# Engineering a nanobody against a plant ENTH domain

A tryptophan on a helix of the target offers its broad indole ring to the nanobody studied here. The target is the ENTH domain of the putative clathrin assembly protein At1g14910 from Arabidopsis thaliana. All structures and outcomes below are computed predictions, and none has been tested by experiment.

Target sequence: RVNSDYAELDVAIVKATNHVECPPKDRHLRKIFLATSAIRPRADVAYCIHALSRRLHKTRNWTVALKALLVIHRLLRDGDPTFREELLNFSQKGRIMQISNFKDDSSPVAWDCSGWVRTYALFLEERLECFRVLKYDI

Starting nanobody: EVQLVESGGGLVQPGGSLTLSCAASGFTVKDALNAWYRQAPGKKRELVAYISIDDGISYMKSVKGRFTISRDNAKNSVYLQMNSLRAEDTAVYYCAAFDIGAIRIYWGQGTLVTVSS

The predicted pose of the binder on its target:
Amino acid sequence: RVNSDYAELDVAIVKATNHVECPPKDRHLRKIFLATSAIRPRADVAYCIHALSRRLHKTRNWTVALKALLVIHRLLRDGDPTFREELLNFSQKGRIMQISNFKDDSSPVAWDCSGWVRTYALFLEERLECFRVLKYDI
Amino acid sequence: EVQLVESGGGLVQPGGSLTLSCAASGFTVKDALNAWYRQAPGKKRELVAYISIDDGISYMKSVKGRFTISRDNAKNSVYLQMNSLRAEDTAVYYCAAFDIGAIRIYWGQGTLVTVSS
């Protein structure tokens, strides 16, 4: 699934969702926002959603998982409506943030933080469902 | 330094009520995703309820209708009103917060709730 047309986006996603317990840097987020703006083809937005989903479901590190969820959250809150529309379409086919089985068992602390990964994912899924039903961004 | 301090736990009879309180310092509860977790003996820690930055609330299925989470921004505190308590609610209850902007997870030390049958 690696595409040279998306190499810069792939790097930005990896850097925004790295193991460092700090917020994603603005320069990486900005690249992701630009790649998913309303002027981009829907295929670009879909690619970004798939890349974030892969990152989220492949990781066993709680920090990487939380930051992947944070990037999705920022795109839902501050991004263009086309991102929300594409995410809703993707969610009908699969559950992008269904990670009820997520666990990072590398330490007792990581295990407890895994609970927060699952809770944050639940929060985002509930907000996405609310948007679909009510057609409001709350 | 961030601290979450729970209080209000104790021994209560089935059908009884307790109010748990969580006083926060070092961050603003309004700016975080706030939750109560619990851990029964021999079990893993599980989510009980959360309240989000936009006042969205969610409860685990077994407590919905019996428990109410709330937040008092002026006192920088989060509460869990527990009604119609059952023996299976016996656990250590943890106040917890996720400061999304900082990527920081905070836990309190827990308060024991015992529902004697």

Numbering runs sequentially along each chain rather than following an antibody scheme. The tryptophan, target W116, meets binder L33 and A35 in CDR1, A96, F98 and I105 in CDR3, and framework Y37 and W107. Farther along the target helix, CDR2 meets T119, L122, F123, E126 and R127.

Every mutation is in the binder. Each mutant is built from and compared with the baseline, the best design so far, and its mutations carry forward only if it ranks better.

## Y50->I and G56->W

The CDR2 pair Y50->I and G56->W is predicted to be neutral. Isoleucine cannot keep the tyrosine's hydrogen bond to target E126, although it lies against target W116 and F123. Tryptophan reaches target F123, R127 and F131, where glycine only grazed R127. The gains may offset the losses.

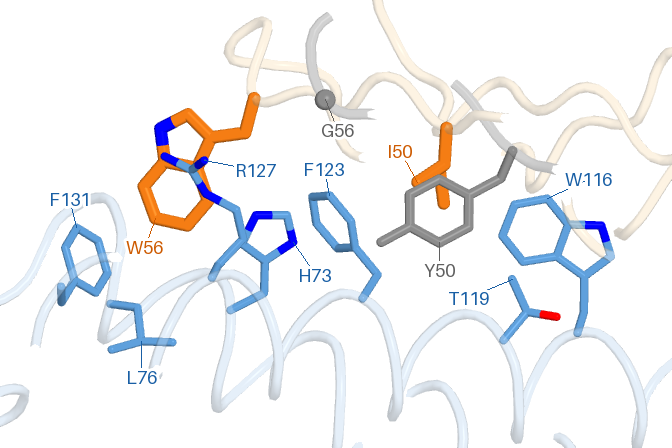
Y50->I and G56->W near target W116, F123, R127 and F131, with old side chains gray, new ones orange and target residues blue. Dashes in these pictures mark polar contacts in a single prediction; a bond that most other predictions lack is treated as absent in the text.

## L33->F, A35->F, A102->W and I103->D

Combining L33->F, A35->F, A102->W and I103->D is predicted to be strongly deleterious. The mutant cannot be placed reliably, so only the old contacts offer clues. Two phenylalanines may crowd target W116, while aspartate puts a charge where isoleucine met target C22, K67 and L70.

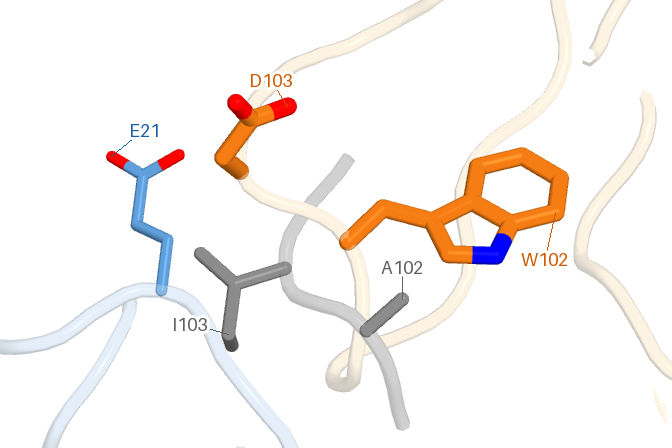
I103->D and A102->W near target E21, with the old binder laid onto the new pose.

## S52->D, G101->E and I105->P

With S52->D, G101->E and I105->P, the ranking is essentially unchanged. Binder residue 52 trades contact with target F123 for a salt bridge to target R127, and residue 101 stays peripheral. Proline meets target D112 and C113 but gives up W62, L66 and W116. The binder also shifts, so the new charge pair may compensate for lost packing in a somewhat different arrangement.

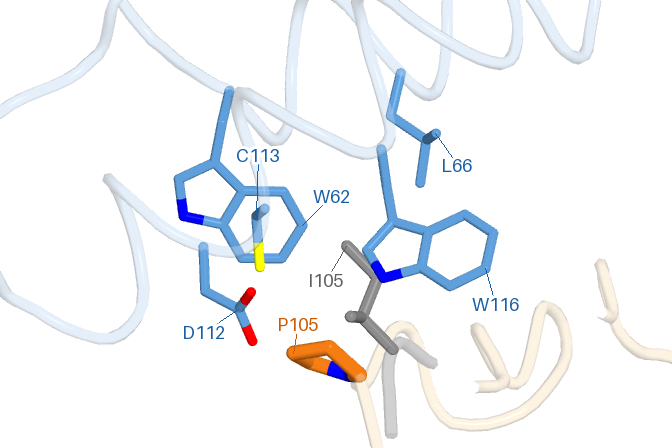
I105->P beside target W62, L66, D112, C113 and W116.

## F98->L and I105->G

The CDR3 mutant F98->L with I105->G ranks far worse. Leucine retains the phenylalanine's partners, target L66, W116 and Y120. Glycine, lacking a side chain, only brushes target W116, where isoleucine also engaged W62, L66 and C113. Vacating this hydrophobic patch is a plausible cause, though binder L33 and A35 also lose their hold on the tryptophan.

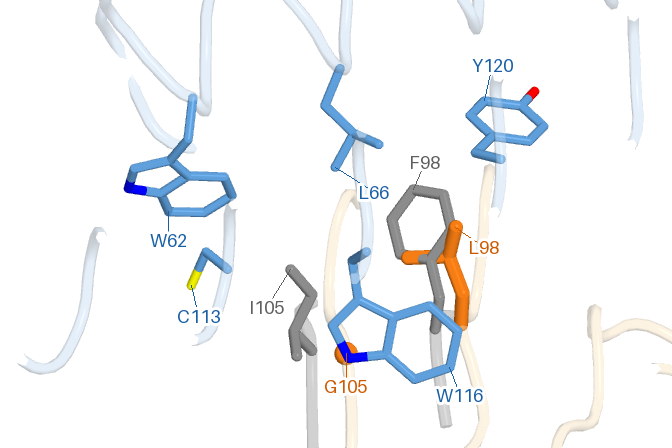
F98->L and I105->G with target W62, L66, C113, W116 and Y120.

## I57->T, F98->L and I105->P

Together, I57->T, F98->L and I105->P are predicted to be neutral. Binder residue 57 makes no persistent contact, and L98 again keeps its partners. Unlike glycine, proline supplies a ring of carbon that rests on target W62, C113 and W116. The contrast with the preceding mutant suggests that position 105 benefits from some nonpolar bulk.

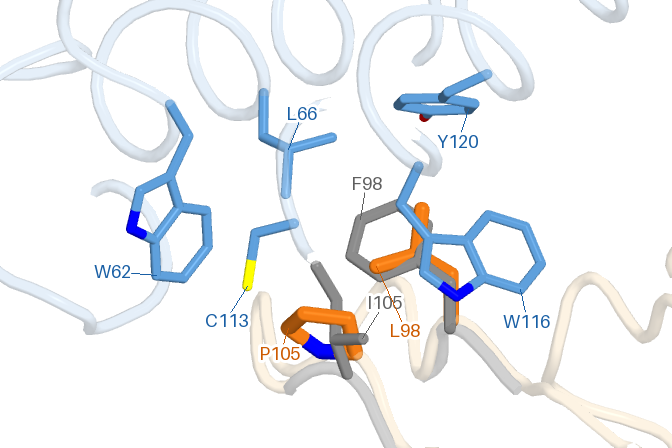
I105->P and F98->L among target W62, L66, C113, W116 and Y120.

## N34->T and G101->S

N34->T with G101->S is expected to reduce affinity greatly. The original residues only skim target W116 and P23, respectively, and the replacements add no contact, so local packing does not explain the result. Elsewhere, binder L33 leaves target Y120 and binder Y37 gains target D112, hinting at a wider rearrangement.

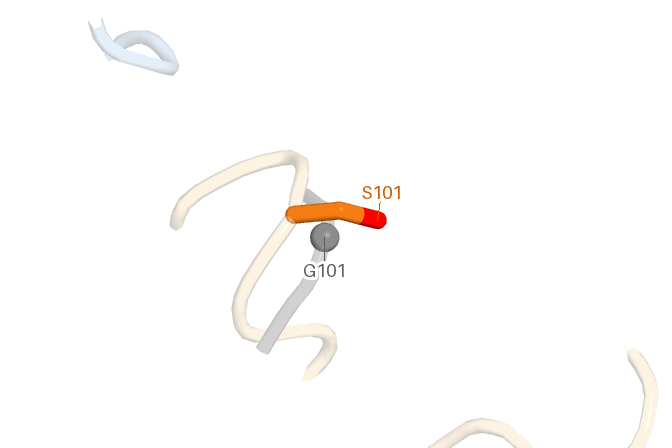
G101->S, with no target residue near enough to be drawn.

## L33->S, N34->M, A102->L and I105->P

The mutant carrying L33->S, N34->M, A102->L and I105->P is predicted to bind far worse, and no dependable binding geometry emerges. Small, polar serine replaces a leucine that touched target W116, Y120 and F123. Changing binder I105 as well may weaken packing around the tryptophan from two loops at once.

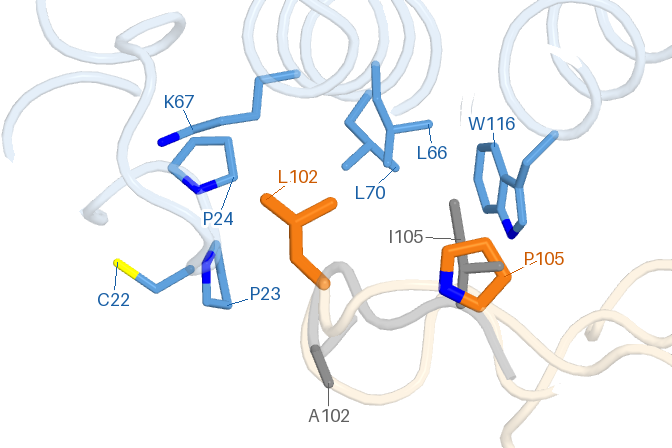
A102->L and I105->P with target C22, P23, L66, L70 and W116.

## L33->P, I57->T and S58->L

The combination L33->P, I57->T and S58->L is predicted to be beneficial. Binder residue 58 exchanges a hydrogen bond to target E126 for packing against L122, F123 and E126. Proline keeps only target W116, and threonine lightly touches target F123. Covering the helix's nonpolar surface with leucine is a likely contributor, although no mutant isolates it. All three mutations enter the baseline.

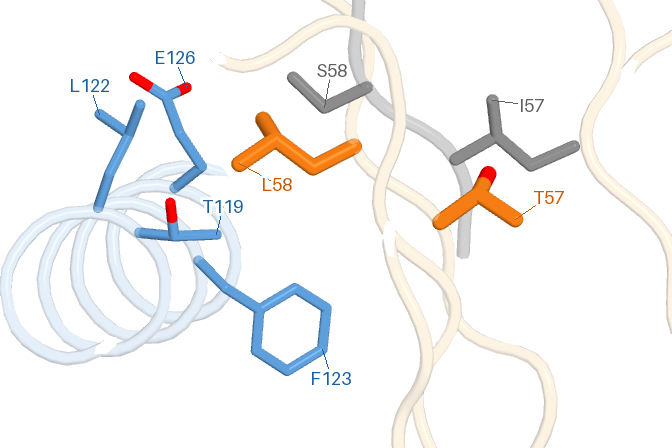
S58->L and I57->T beside target T119, L122, F123 and E126.

## A97->I and F98->Y

A97->I with F98->Y ranks about level with the new baseline. Isoleucine finds no lasting partner. Tyrosine keeps target W116 but loses L66 and L70, perhaps because its hydroxyl suits them poorly. Binder I103 and I100 pick up those two leucines, which may compensate.

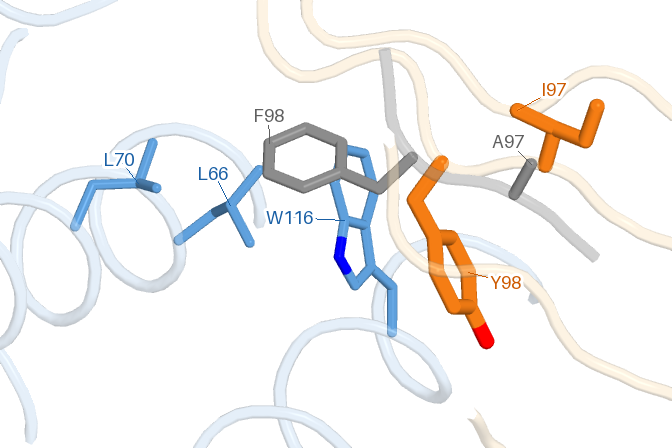
F98->Y and A97->I near target L66, L70 and W116.

## K30->S, P33->F, I53->T and F98->L

Introducing K30->S, P33->F, I53->T and F98->L is expected to hurt substantially. Binder S30 and T53 make no stable contact, and L98 loses target L70. Phenylalanine at 33 reaches target W116, Y120 and F123, yet binder Y37 loses its hydrogen bond to target T119 and binder L58 leaves target F123. The large ring may gain its contacts at the expense of its neighbors.

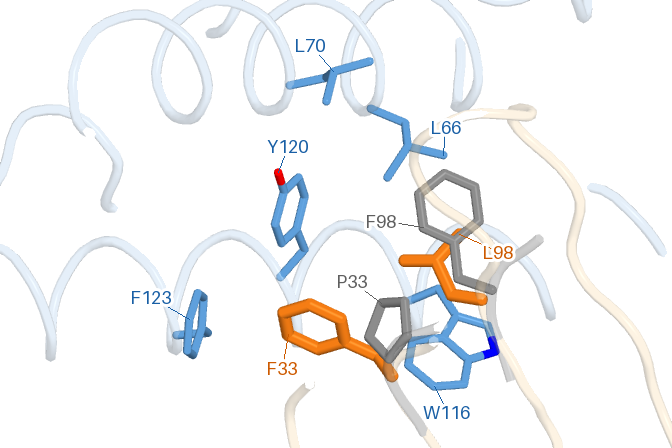
F98->L and P33->F with target L66, L70, W116, Y120 and F123.

## P33->K, G101->E, R104->K and I105->G

The set P33->K, G101->E, R104->K and I105->G ranks far worse and yields no trustworthy complex. In the baseline, binder positions 101 and 104 are marginal, whereas 33 and 105 both meet target W116. A charge at one and no side chain at the other would plausibly suit that aromatic surface badly.

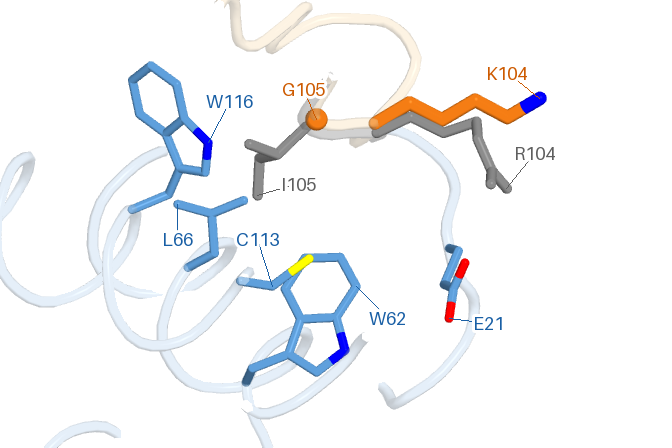
I105->G and R104->K with target E21, W62, L66, C113 and W116.

## K30->S, N34->M, F98->L and I105->P

K30->S, N34->M, F98->L and I105->P are jointly predicted to be strongly deleterious. The CDR1 positions have little contact before or after. In CDR3, leucine loses target L70, and proline retains target C113 without W62 or W116. Binder Y37 also loses its hydrogen bond to target T119. The same CDR3 pair appears in an earlier neutral mutant, so its effect probably depends on the surrounding sequence.

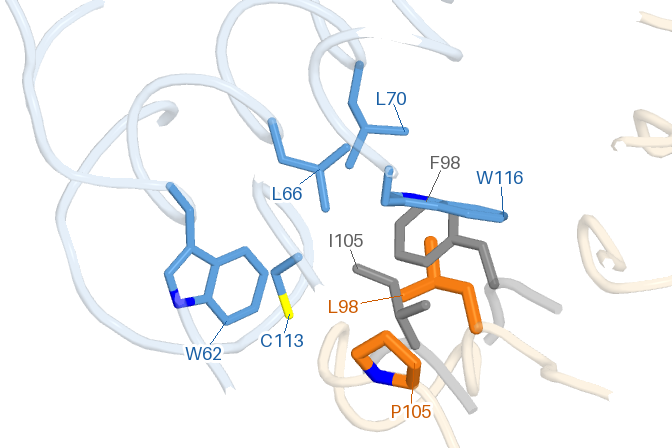
F98->L and I105->P near target W62, L66, L70, C113 and W116.

## A32->L, N34->M, S52->D and F98->L

The mutant with A32->L, N34->M, S52->D and F98->L is predicted to bind about as well as the baseline. Binder L32 and M34 have no steady partners, and D52 keeps target F123. Binder L98 retains only target W116, which binder P33, A35 and Y37 release. Framework gains at target W111 and D112 may help, but the contacts do not clearly explain the tolerance.

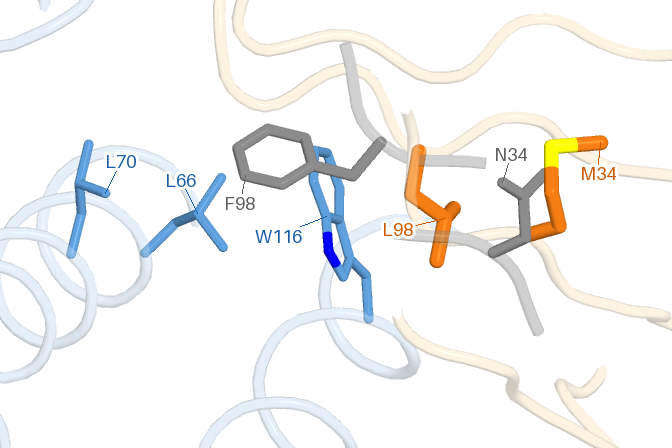
F98->L and N34->M with target L66, L70 and W116.

## N34->T and F98->L

Pairing N34->T with F98->L is expected to enhance affinity, and both join the baseline. Threonine, like asparagine, only grazes target W116, while leucine keeps target L66 and W116 but loses L70. Binder A35 and A96 stop packing against the tryptophan, and the A96 backbone hydrogen-bonds to it instead. A subtle reseating of the indole may be responsible. Both mutations also occur in much poorer mutants, so neither is favorable in every setting.

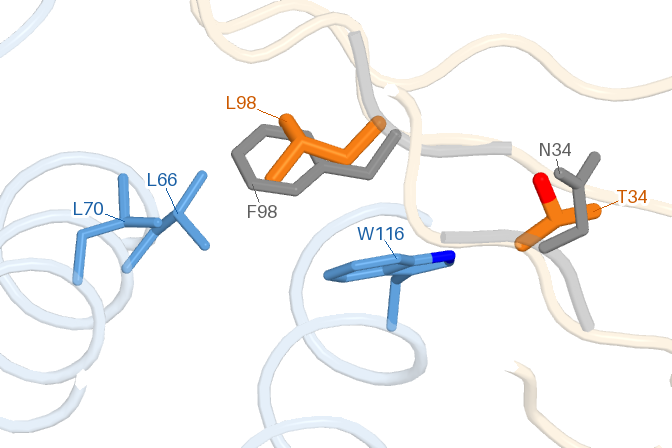
F98->L and N34->T beside target L66, L70 and W116.

## G56->F, T57->I, G101->L and I103->W

G56->F, T57->I, G101->L and I103->W together are predicted to be neutral. Phenylalanine spreads over target F123, E126, R127 and C130, where glycine made only glancing contact. Tryptophan keeps the isoleucine's partners and adds target T63, L66, K67 and L70, with a hydrogen bond to T63. The other two positions contribute little contact. The broader interface brings no evident gain, for reasons the contacts leave unclear.

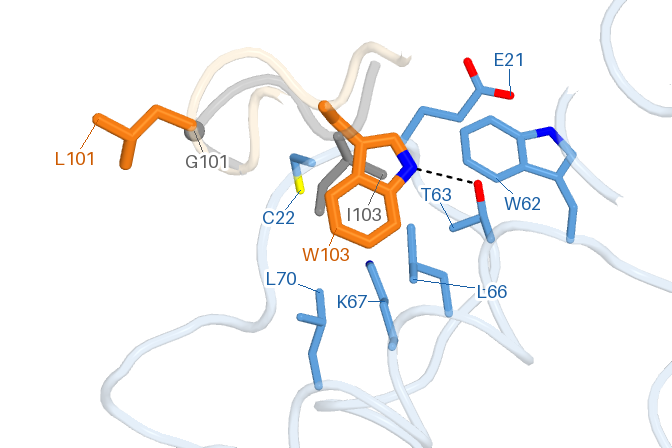
I103->W and G101->L with target E21, C22, W62, T63, L66, K67 and L70.

## S52->D, G56->S, G101->S and I105->L

The mutant bearing S52->D, G56->S, G101->S and I105->L ranks better and becomes the baseline. Serine at 56 settles against target F123 and R127, while binder positions 52 and 101 keep their previous contacts. Leucine at 105 gives up target W62 but holds C113 and W116. Binder A35 and A96 resume packing on target W116 as the backbone hydrogen bond disappears, and binder I103 gains target L66. Several small adjustments may share the credit.

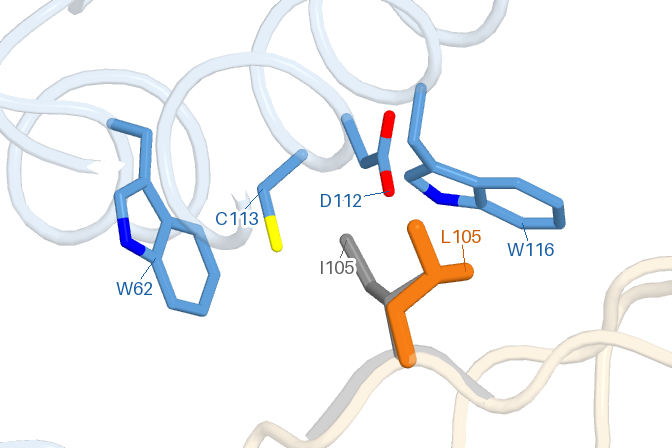
I105->L near target W62, D112, C113 and W116.

## The resulting design

The best design carries L33->P, N34->T, S52->D, G56->S, I57->T, S58->L, F98->L, G101->S and I105->L. It ranks far better than the starting nanobody, and its interface is predicted with confidence.

Final sequence: EVQLVESGGGLVQPGGSLTLSCAASGFTVKDAPTAWYRQAPGKKRELVAYIDIDDSTLYMKSVKGRFTISRDNAKNSVYLQMNSLRAEDTAVYYCAALDISAIRLYWGQGTLVTVSS

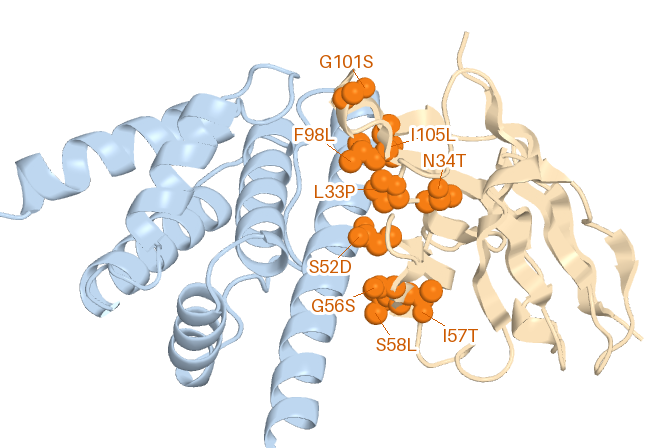
The whole final complex, with the target pale blue, the binder pale orange and side chains that differ from the start as orange spheres.

## What this target wants from a binder

The predictions favor a compact, nonpolar surround for target W116, supplied by binder P33, A35, A96, L98 and L105 alongside the ring of Y50. On the same helix, they favor leucine at binder position 58 over target L122, F123 and E126, with small polar residues at 52 and 56 beside it. The best design also preserves the hydrogen bond from binder Y37 to target T119, the framework packing of L47 and W107, and binder I103 against the target's E21 to P23 loop, W62 and L66.

The predictions disfavor mutants with glycine at binder position 105 or with phenylalanine, serine or lysine at 33, and tolerate proline at 105 only in some settings. Large aromatics at 56 or 103 add contact without improving the rank of the mutants that carry them. Because every mutant combines mutations, these preferences apply most safely to combinations: close packing around target W116 and F123 is favored over added bulk.